Scientist: The target is stromal cell-derived factor 2-like protein from Arabidopsis thaliana.

Target sequence: YTSASAAASGKEGVEITYGSAIKLMHEKTKFRLHSHDVPYGSGSGQQSVTGFPGVVDSNSYWIVKPVPGTTEKQGDAVKSGATIRLQHMKTRKWLHSHLHASPISGNLEVSCFGDDTNSDTGDHWKLIIEGSGKTWKQDQRVRLQHIDTSGYLHSHDKKYQRIAGGQQEVCGIREKKADNIWLAAEGVYLPLNESSK

Starting minibinder: MSEEDRLLERLLEIAEEMERFAPEPARRLLRLFASRGFGDPEKAWDAVLDALFEIEEAVTRGGDEEALEEYKRSKRELIEAVGRVDELVDARQQ

Backbone model:
């Protein structure tokens, strides 16, 4: 992982395009957004979403997809302010949120829901680029604000009671805080379309 | 010969080369490219990602740094070609 090196040189990172499969690293804790086929024991009962401590993790890849019915297509850059979906690569479910309480903090629950053919507005996130960037790039500081609840994707140093390594709670919080900053880290980045420039 | 045809021929070559790393997922790529299965670009890309993930795991488990570097070069070329084929197919379906 070389993002710190690129930032230090002043060189802009790789464009995130629709179709790119990326890891989302929580800036403060360095844990990566993770999911697997383990449902929450409370709240919605949907597939759990957590922060994972390891860099090497096949369950931390999320495919960037447009909202259905929009004109964005695979290989297009993701503009600041765009509404997107994030599909969990291994399970095909969508990053999702709703009014259920999260297990540890009682904030907005963030889960994985749906499949390749079933998606709803609970899967829609607004991309907010911190600073003046116009398109989403690797290692850029961003927030993801859930459309339906207004909650920002959030994590904190609150871990589930698990053996070794402990995964962190991921939830939604309506307040804009330092713990809602995420960076696109490792990934398979689909090249920018010729038609996009 | 069209740009799409040239790219598909190159994709077949890269997938054949990748068989030495992980035969099963590389053969899935061969079948995809040989069938020209880019009618649904999103599904084609999903299949490419799945196969590449499996190949990368196998190469990484093998611990051969030279093989890993060869795989990374092939992966970059494959991804660029798939992206271009997807774009050409999408433009044709307008």
């Amino acid at each position: 992982y070389t993002s710190a090196s690129a930032a230090a040189s002043g060189k802009e990172g790789v464009e995130i395009t629709y179709g790119s499969a990326i890891k989302l690293m929580h800036e403060k804790t360095k844990f990566r957004l993770h999911s697997h086929d383990v449902p929450y024991g409370s709240g919605s009962g949907q597939q759990s979403v957590t922060g994972f401590p390891g860099v090497v993790d096949s369950n931390s890849y999320w495919i960037v997809k447009p909202v259905p019915g929009t004109t964005e297509k695979q290989g297009d850059a993701v503009k600041s302010g765009a509404t997107i979906r994030l599909q969990h690569m291994k399970t095909r479910k969508w990053l999702h949120s709703h009014l259920h309480a999260s297990p540890i903090s009682g904030n907005l629950e963030v889960s994985c829901f749906g499949d390749d053919t079933n998606s709803d507005t609970g899967d829609h996130w607004k991309l907010i680029i911190e600073g003046s960037g116009k398109t989403w790039k690797q290692d850029q500081r961003v927030r993801l604000q859930h459309i339906d609840t207004s909650g920002y994707l959030h994590s904190h140093d609150k871990k589930y009671q698990r053996i070794a390594g402990g995964q962190q709670e991921v939830c939604g919080i309506r307040e804009k805080k330092a713990d809602n900053i995420w960076l696109a880290a490792e990934g398979v980045y689909l090249p920018l379309n010729e038609s996009s420039k | 010969m069209s740009e799409e045809d040239r790219l598909l021929e190159r994709l077949l070559e890269i997938a054949e080369e990748m068989e030495r790393f992980a035969p099963e997922p590389a053969r899935r790529l061969l079948r995809l490219f040989a069938s020209r299965g880019f009618g649904d670009p999103e599904k084609a890309w999903d299949a490419v990602l799945d196969a590449l993930f499996e190949i990368e795991e196998a190469v990484t488990r093998g611990g051969d740094e030279e093989a890993l570097e060869e795989y990374k070069r092939s992966k970059r070329e494959l991804i660029e070609a798939v992206g271009r084929v997807d774009e050409l197919v999408d433009a044709r379906q307008q």

All structures and shifts in binding here are computed predictions, with no measurement to confirm them.

What happens with binder mutations L49W in helix 3, and D86S and E87T in helix 4?

Colleague: Predicted binding is greatly reduced, so the start remains the working design. L49 sits against target A21, I63 and V188, while D86 hydrogen-bonds to target Q74, and E87 to target E194 and S195. Tryptophan may be too bulky for leucine's hydrophobic patch, but the candidate has no reliable placement, and no mutation can be singled out.

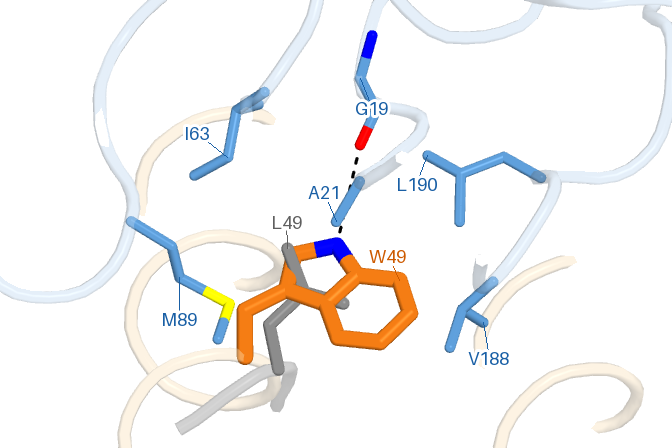
L49W beside target A21, I63 and V188, with the old side chain gray, the new one orange and target residues blue. In every panel, a dashed line is a polar contact in that particular model; some don't hold up in repeat predictions, and the text doesn't count them.

Scientist: What about P41E and D46E in helix 3, with L68W in helix 4?

Colleague: That candidate comes out far behind in the prediction. P41's backbone hydrogen-bonds to target Q74, D46 forms salt bridges with target K65 and R92, and L68 has no lasting contact. Replacing proline or adding tryptophan could disturb the binder's own shape, but the new complex is too uncertain to tell.

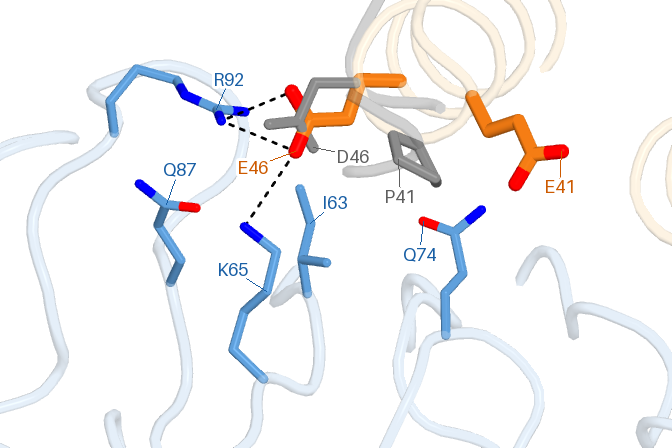
D46E and P41E with target K65, Q74 and R92.

Scientist: And D46E with S74A and E87R, both in helix 4?

Colleague: It is less likely to bind, by the model. E46 keeps aspartate's salt bridges, and binder position 74 stays off the interface. R87 still touches target N193 but loses glutamate's hydrogen bonds to target E194 and S195. That charge reversal is the likeliest cause, though it isn't isolated.

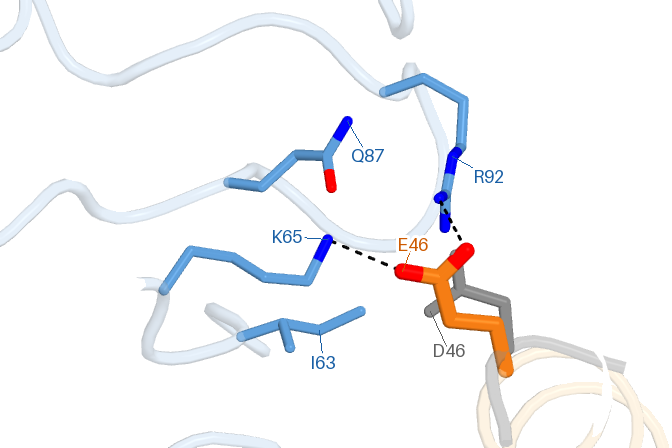
D46E among target I63, K65, Q87 and R92.

Scientist: How does I79K, in helix 4, fare alone?

Colleague: Predicted binding falls sharply. I79 rests against target V188 and P191, whereas the lysine candidate finds no convincing bound position. Putting a charge against those nonpolar residues probably costs too much.

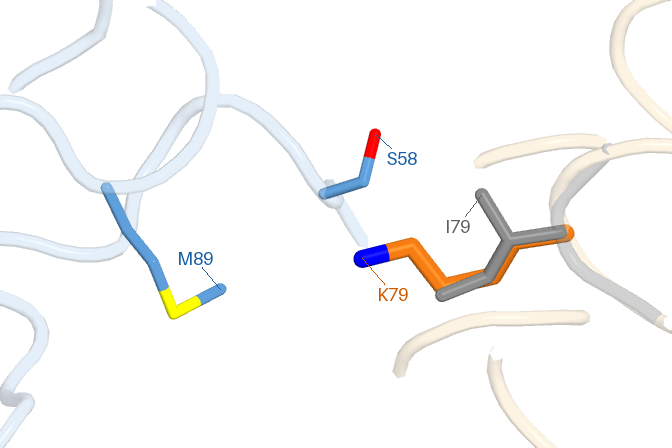
I79K with target S58 and M89, the old binder laid onto the new pose.

Scientist: What does D90E do, near the binder's C-terminus?

Colleague: Predicted binding is essentially unchanged, and the mutation isn't kept. The salt bridge to target K73 becomes simple packing, and binder Q94 also meets K73, while binder E80 leaves target P191. That bridge may contribute little.

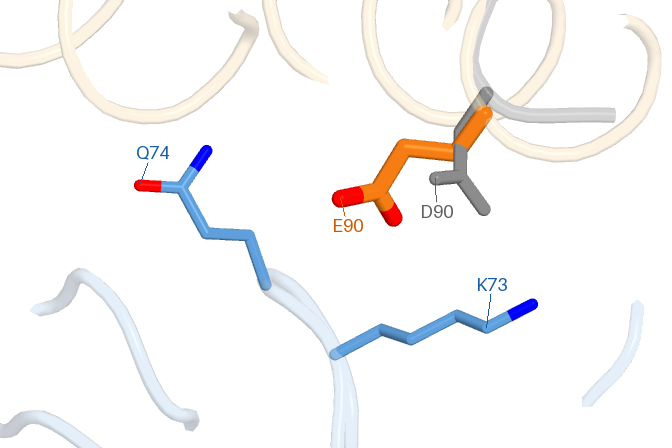
D90E beside target K73 and Q74.

Scientist: Suppose helix 3 takes E42Y, W45F and F53E together?

Colleague: By the model, binding is much less likely, and the new contacts can't be trusted. E42 only grazes the target, but W45 lies against target G19, Q74, V188 and L190 and hydrogen-bonds to G19's backbone, which phenylalanine's side chain cannot do. F53 covers target S58, Y61 and M89, where a charge may fit poorly. Either loss could matter.

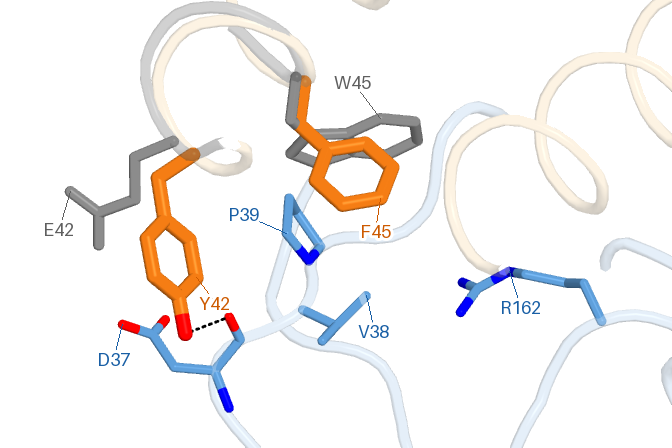
W45F and E42Y with target D37, V38, P39 and R162, the old binder laid onto the new pose.

Scientist: What about F53I and T60R in helix 3, plus D90R?

Colleague: Predicted binding is improved, and this becomes the working design. I53 keeps target Y61 and M89 but releases S58. Nearby, binder E57 gains a salt bridge to target K23 and a hydrogen bond to target D57's backbone, and binder L52 reaches target V188. The smaller isoleucine may let the helix settle closer. R60 and R90 only brush the target, and bonds to target K73 and S195 are lost. Credit belongs to the combination.

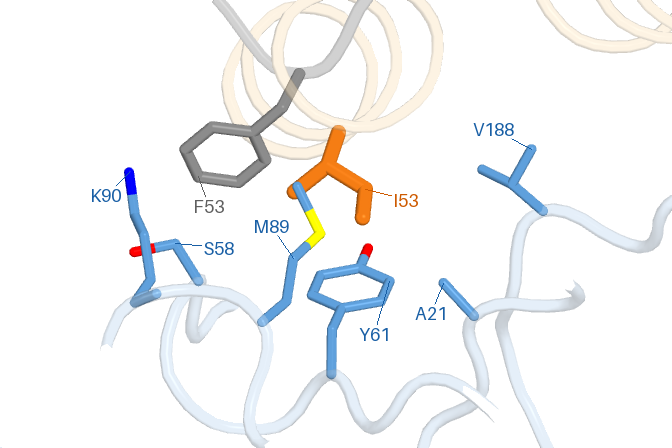
F53I among target S58, Y61, M89 and V188.

Scientist: And reverting with I53F while adding R61F in the same helix?

Colleague: This falls far behind the working design in the prediction. F53 regains target S58 and adds K90, but binder E57 loses its new bonds, and binder L52 leaves target V188. That fits the idea that a ring here obstructs its neighbours. However, F61 also loses arginine's light touch on target V56 and may share the blame.

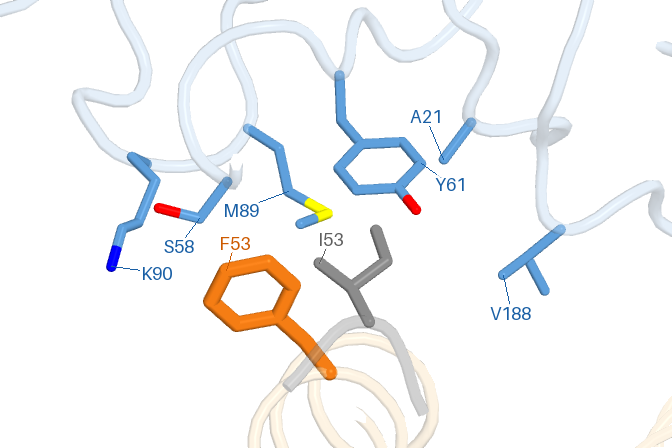
I53F among target S58, Y61, M89 and K90.

Scientist: How about E56R alone, also in helix 3?

Colleague: Predicted binding drops steeply, with no dependable pose. E56 only skims target Y61, E186, G187 and V188, so its contacts don't explain so large an effect. Arginine might crowd the interface or upset the local charge balance.

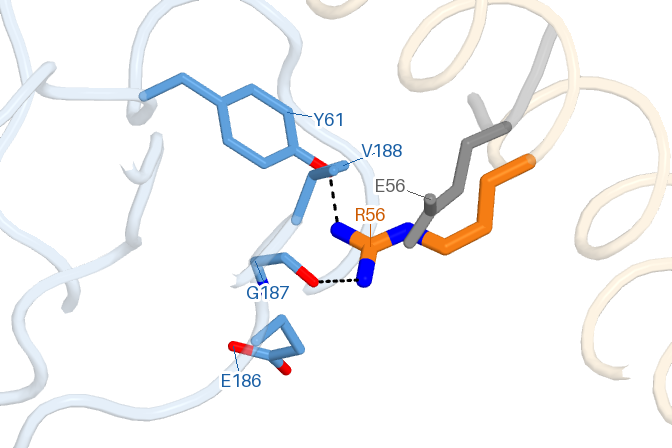
E56R near target Y61, E186, G187 and V188.

Scientist: What comes of D50E in helix 3 together with I79T?

Colleague: The pair comes out ahead in the prediction and joins the working design. The longer E50 rests against target M89, which aspartate hardly reaches. T79 gives up target V188 but keeps P191; unlike lysine, threonine is compact and uncharged, which may be why it fits. Binder R84 regains target E194, and binder E87 bonds to target S195 again. Either mutation could be responsible.

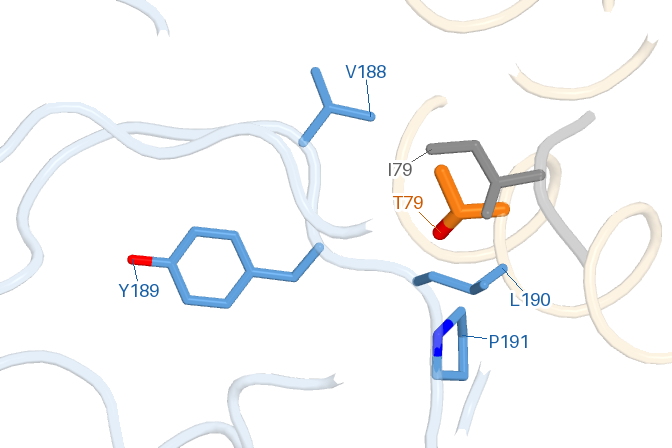
I79T beside target V188, Y189, L190 and P191.

Scientist: What does D46E do by itself?

Colleague: It comes out about level in the prediction, so D46 stays. Aspartate here pairs with target R92, and glutamate adds target K65, while other contacts come and go. An extra salt bridge need not help, perhaps because water competes for those charges. This also suggests that the accompanying mutations hurt the earlier D46E candidates.

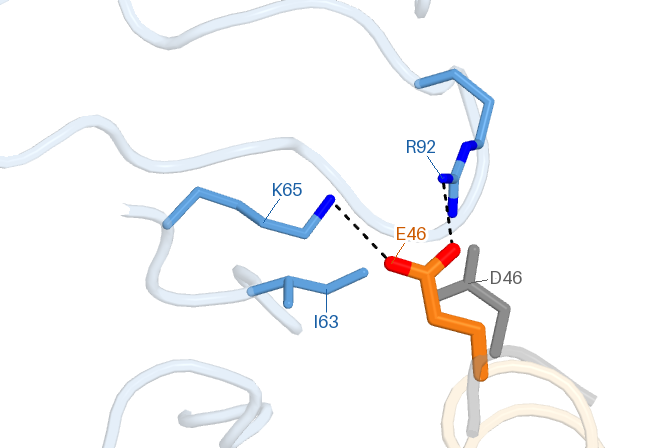
D46E with target I63, K65 and R92.

Scientist: And D86L, in helix 4?

Colleague: This candidate is more likely to bind, by the model, and becomes the working design. Leucine gives up aspartate's hydrogen bond to target Q74 and only lightly touches target Q74 and L190. Yet Q74 now hydrogen-bonds to binder R90 and the backbone of binder P41, while losing contact with binder W45. Removing aspartate may free Q74 for better partners.

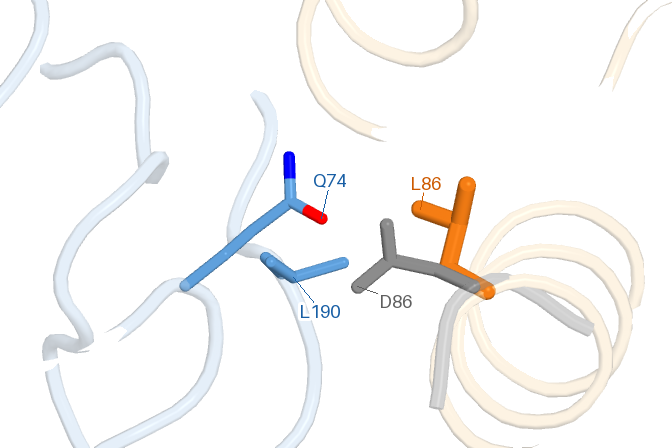
D86L beside target Q74 and L190.

Scientist: What if T79I restores isoleucine, with A91R further along that helix?

Colleague: Predicted binding is slightly reduced, so neither is kept. I79 recovers target V188, and R91 grazes target E194 and S195, where alanine has no stable contact. Meanwhile binder P41 loses its bond to target Q74, and binder L49 leaves target M89. Those losses may offset the added packing, but the mutations' effects can't be separated.

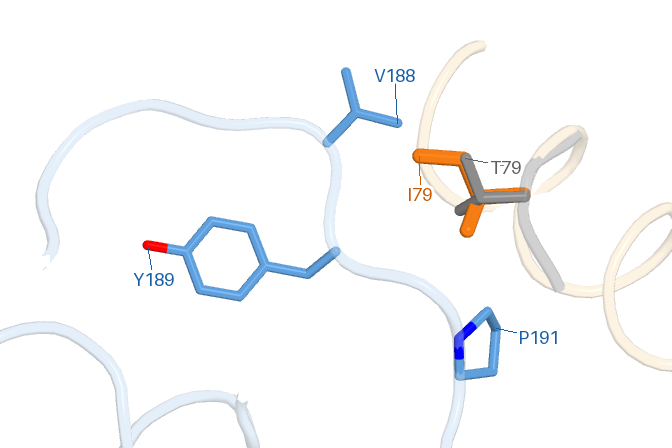
T79I beside target V188, Y189 and P191.

Scientist: How does R60Y, in helix 3, compare?

Colleague: It comes out behind in the prediction. Arginine is only loosely near target V55, V56 and E186, whereas tyrosine lies against target Y1 and E186. Binder E57 shifts its packing from target D57 and S58 to V56. That shift, or losing a positive charge near E186, may outweigh the ring's contacts.

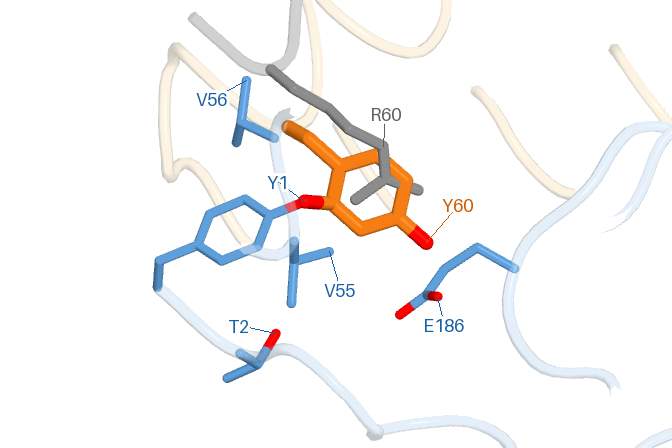
R60Y among target Y1, V55, V56 and E186.

Scientist: Which design ranks highest overall?

Colleague: The one carrying D50E, F53I, T60R, I79T, D86L and D90R, whose predicted binding is far better than the start's.

Its sequence: MSEEDRLLERLLEIAEEMERFAPEPARRLLRLFASRGFGDPEKAWDAVLEALIEIEEAVRRGGDEEALEEYKRSKRELTEAVGRVLELVRARQQ

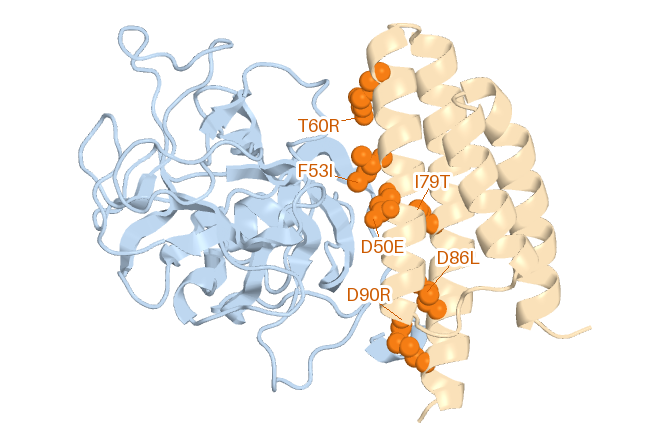
The whole final complex, target pale blue and binder pale orange, with side chains that differ from the start as orange spheres.

Scientist: So what does this target want from a binder?

Colleague: The predictions favor a hydrophobic face on helix 3: W45, L49, L52 and I53 covering target A21, Y61, I63, M89, V188 and L190, with tryptophan also bonding to target G19. Acidic binder residues border it, with D46 at target R92, E50 at target M89 and E57 at target K23.

On helix 4, they favor a compact, uncharged residue at 79 against target P191, leucine over aspartate at 86, E87 bonding to target E194 and S195, and R90 bonding to target Q74 and N193.

They disfavor lysine at binder position 79, arginine at 56 and tyrosine at 60. With less certainty, since these come in combinations, they also disfavor phenylalanine at 45, tryptophan at 49, a ring or charge at 53, and arginine at 87. Added contacts alone don't ensure better predicted binding, so judge each side chain also by what its neighbours gain or lose.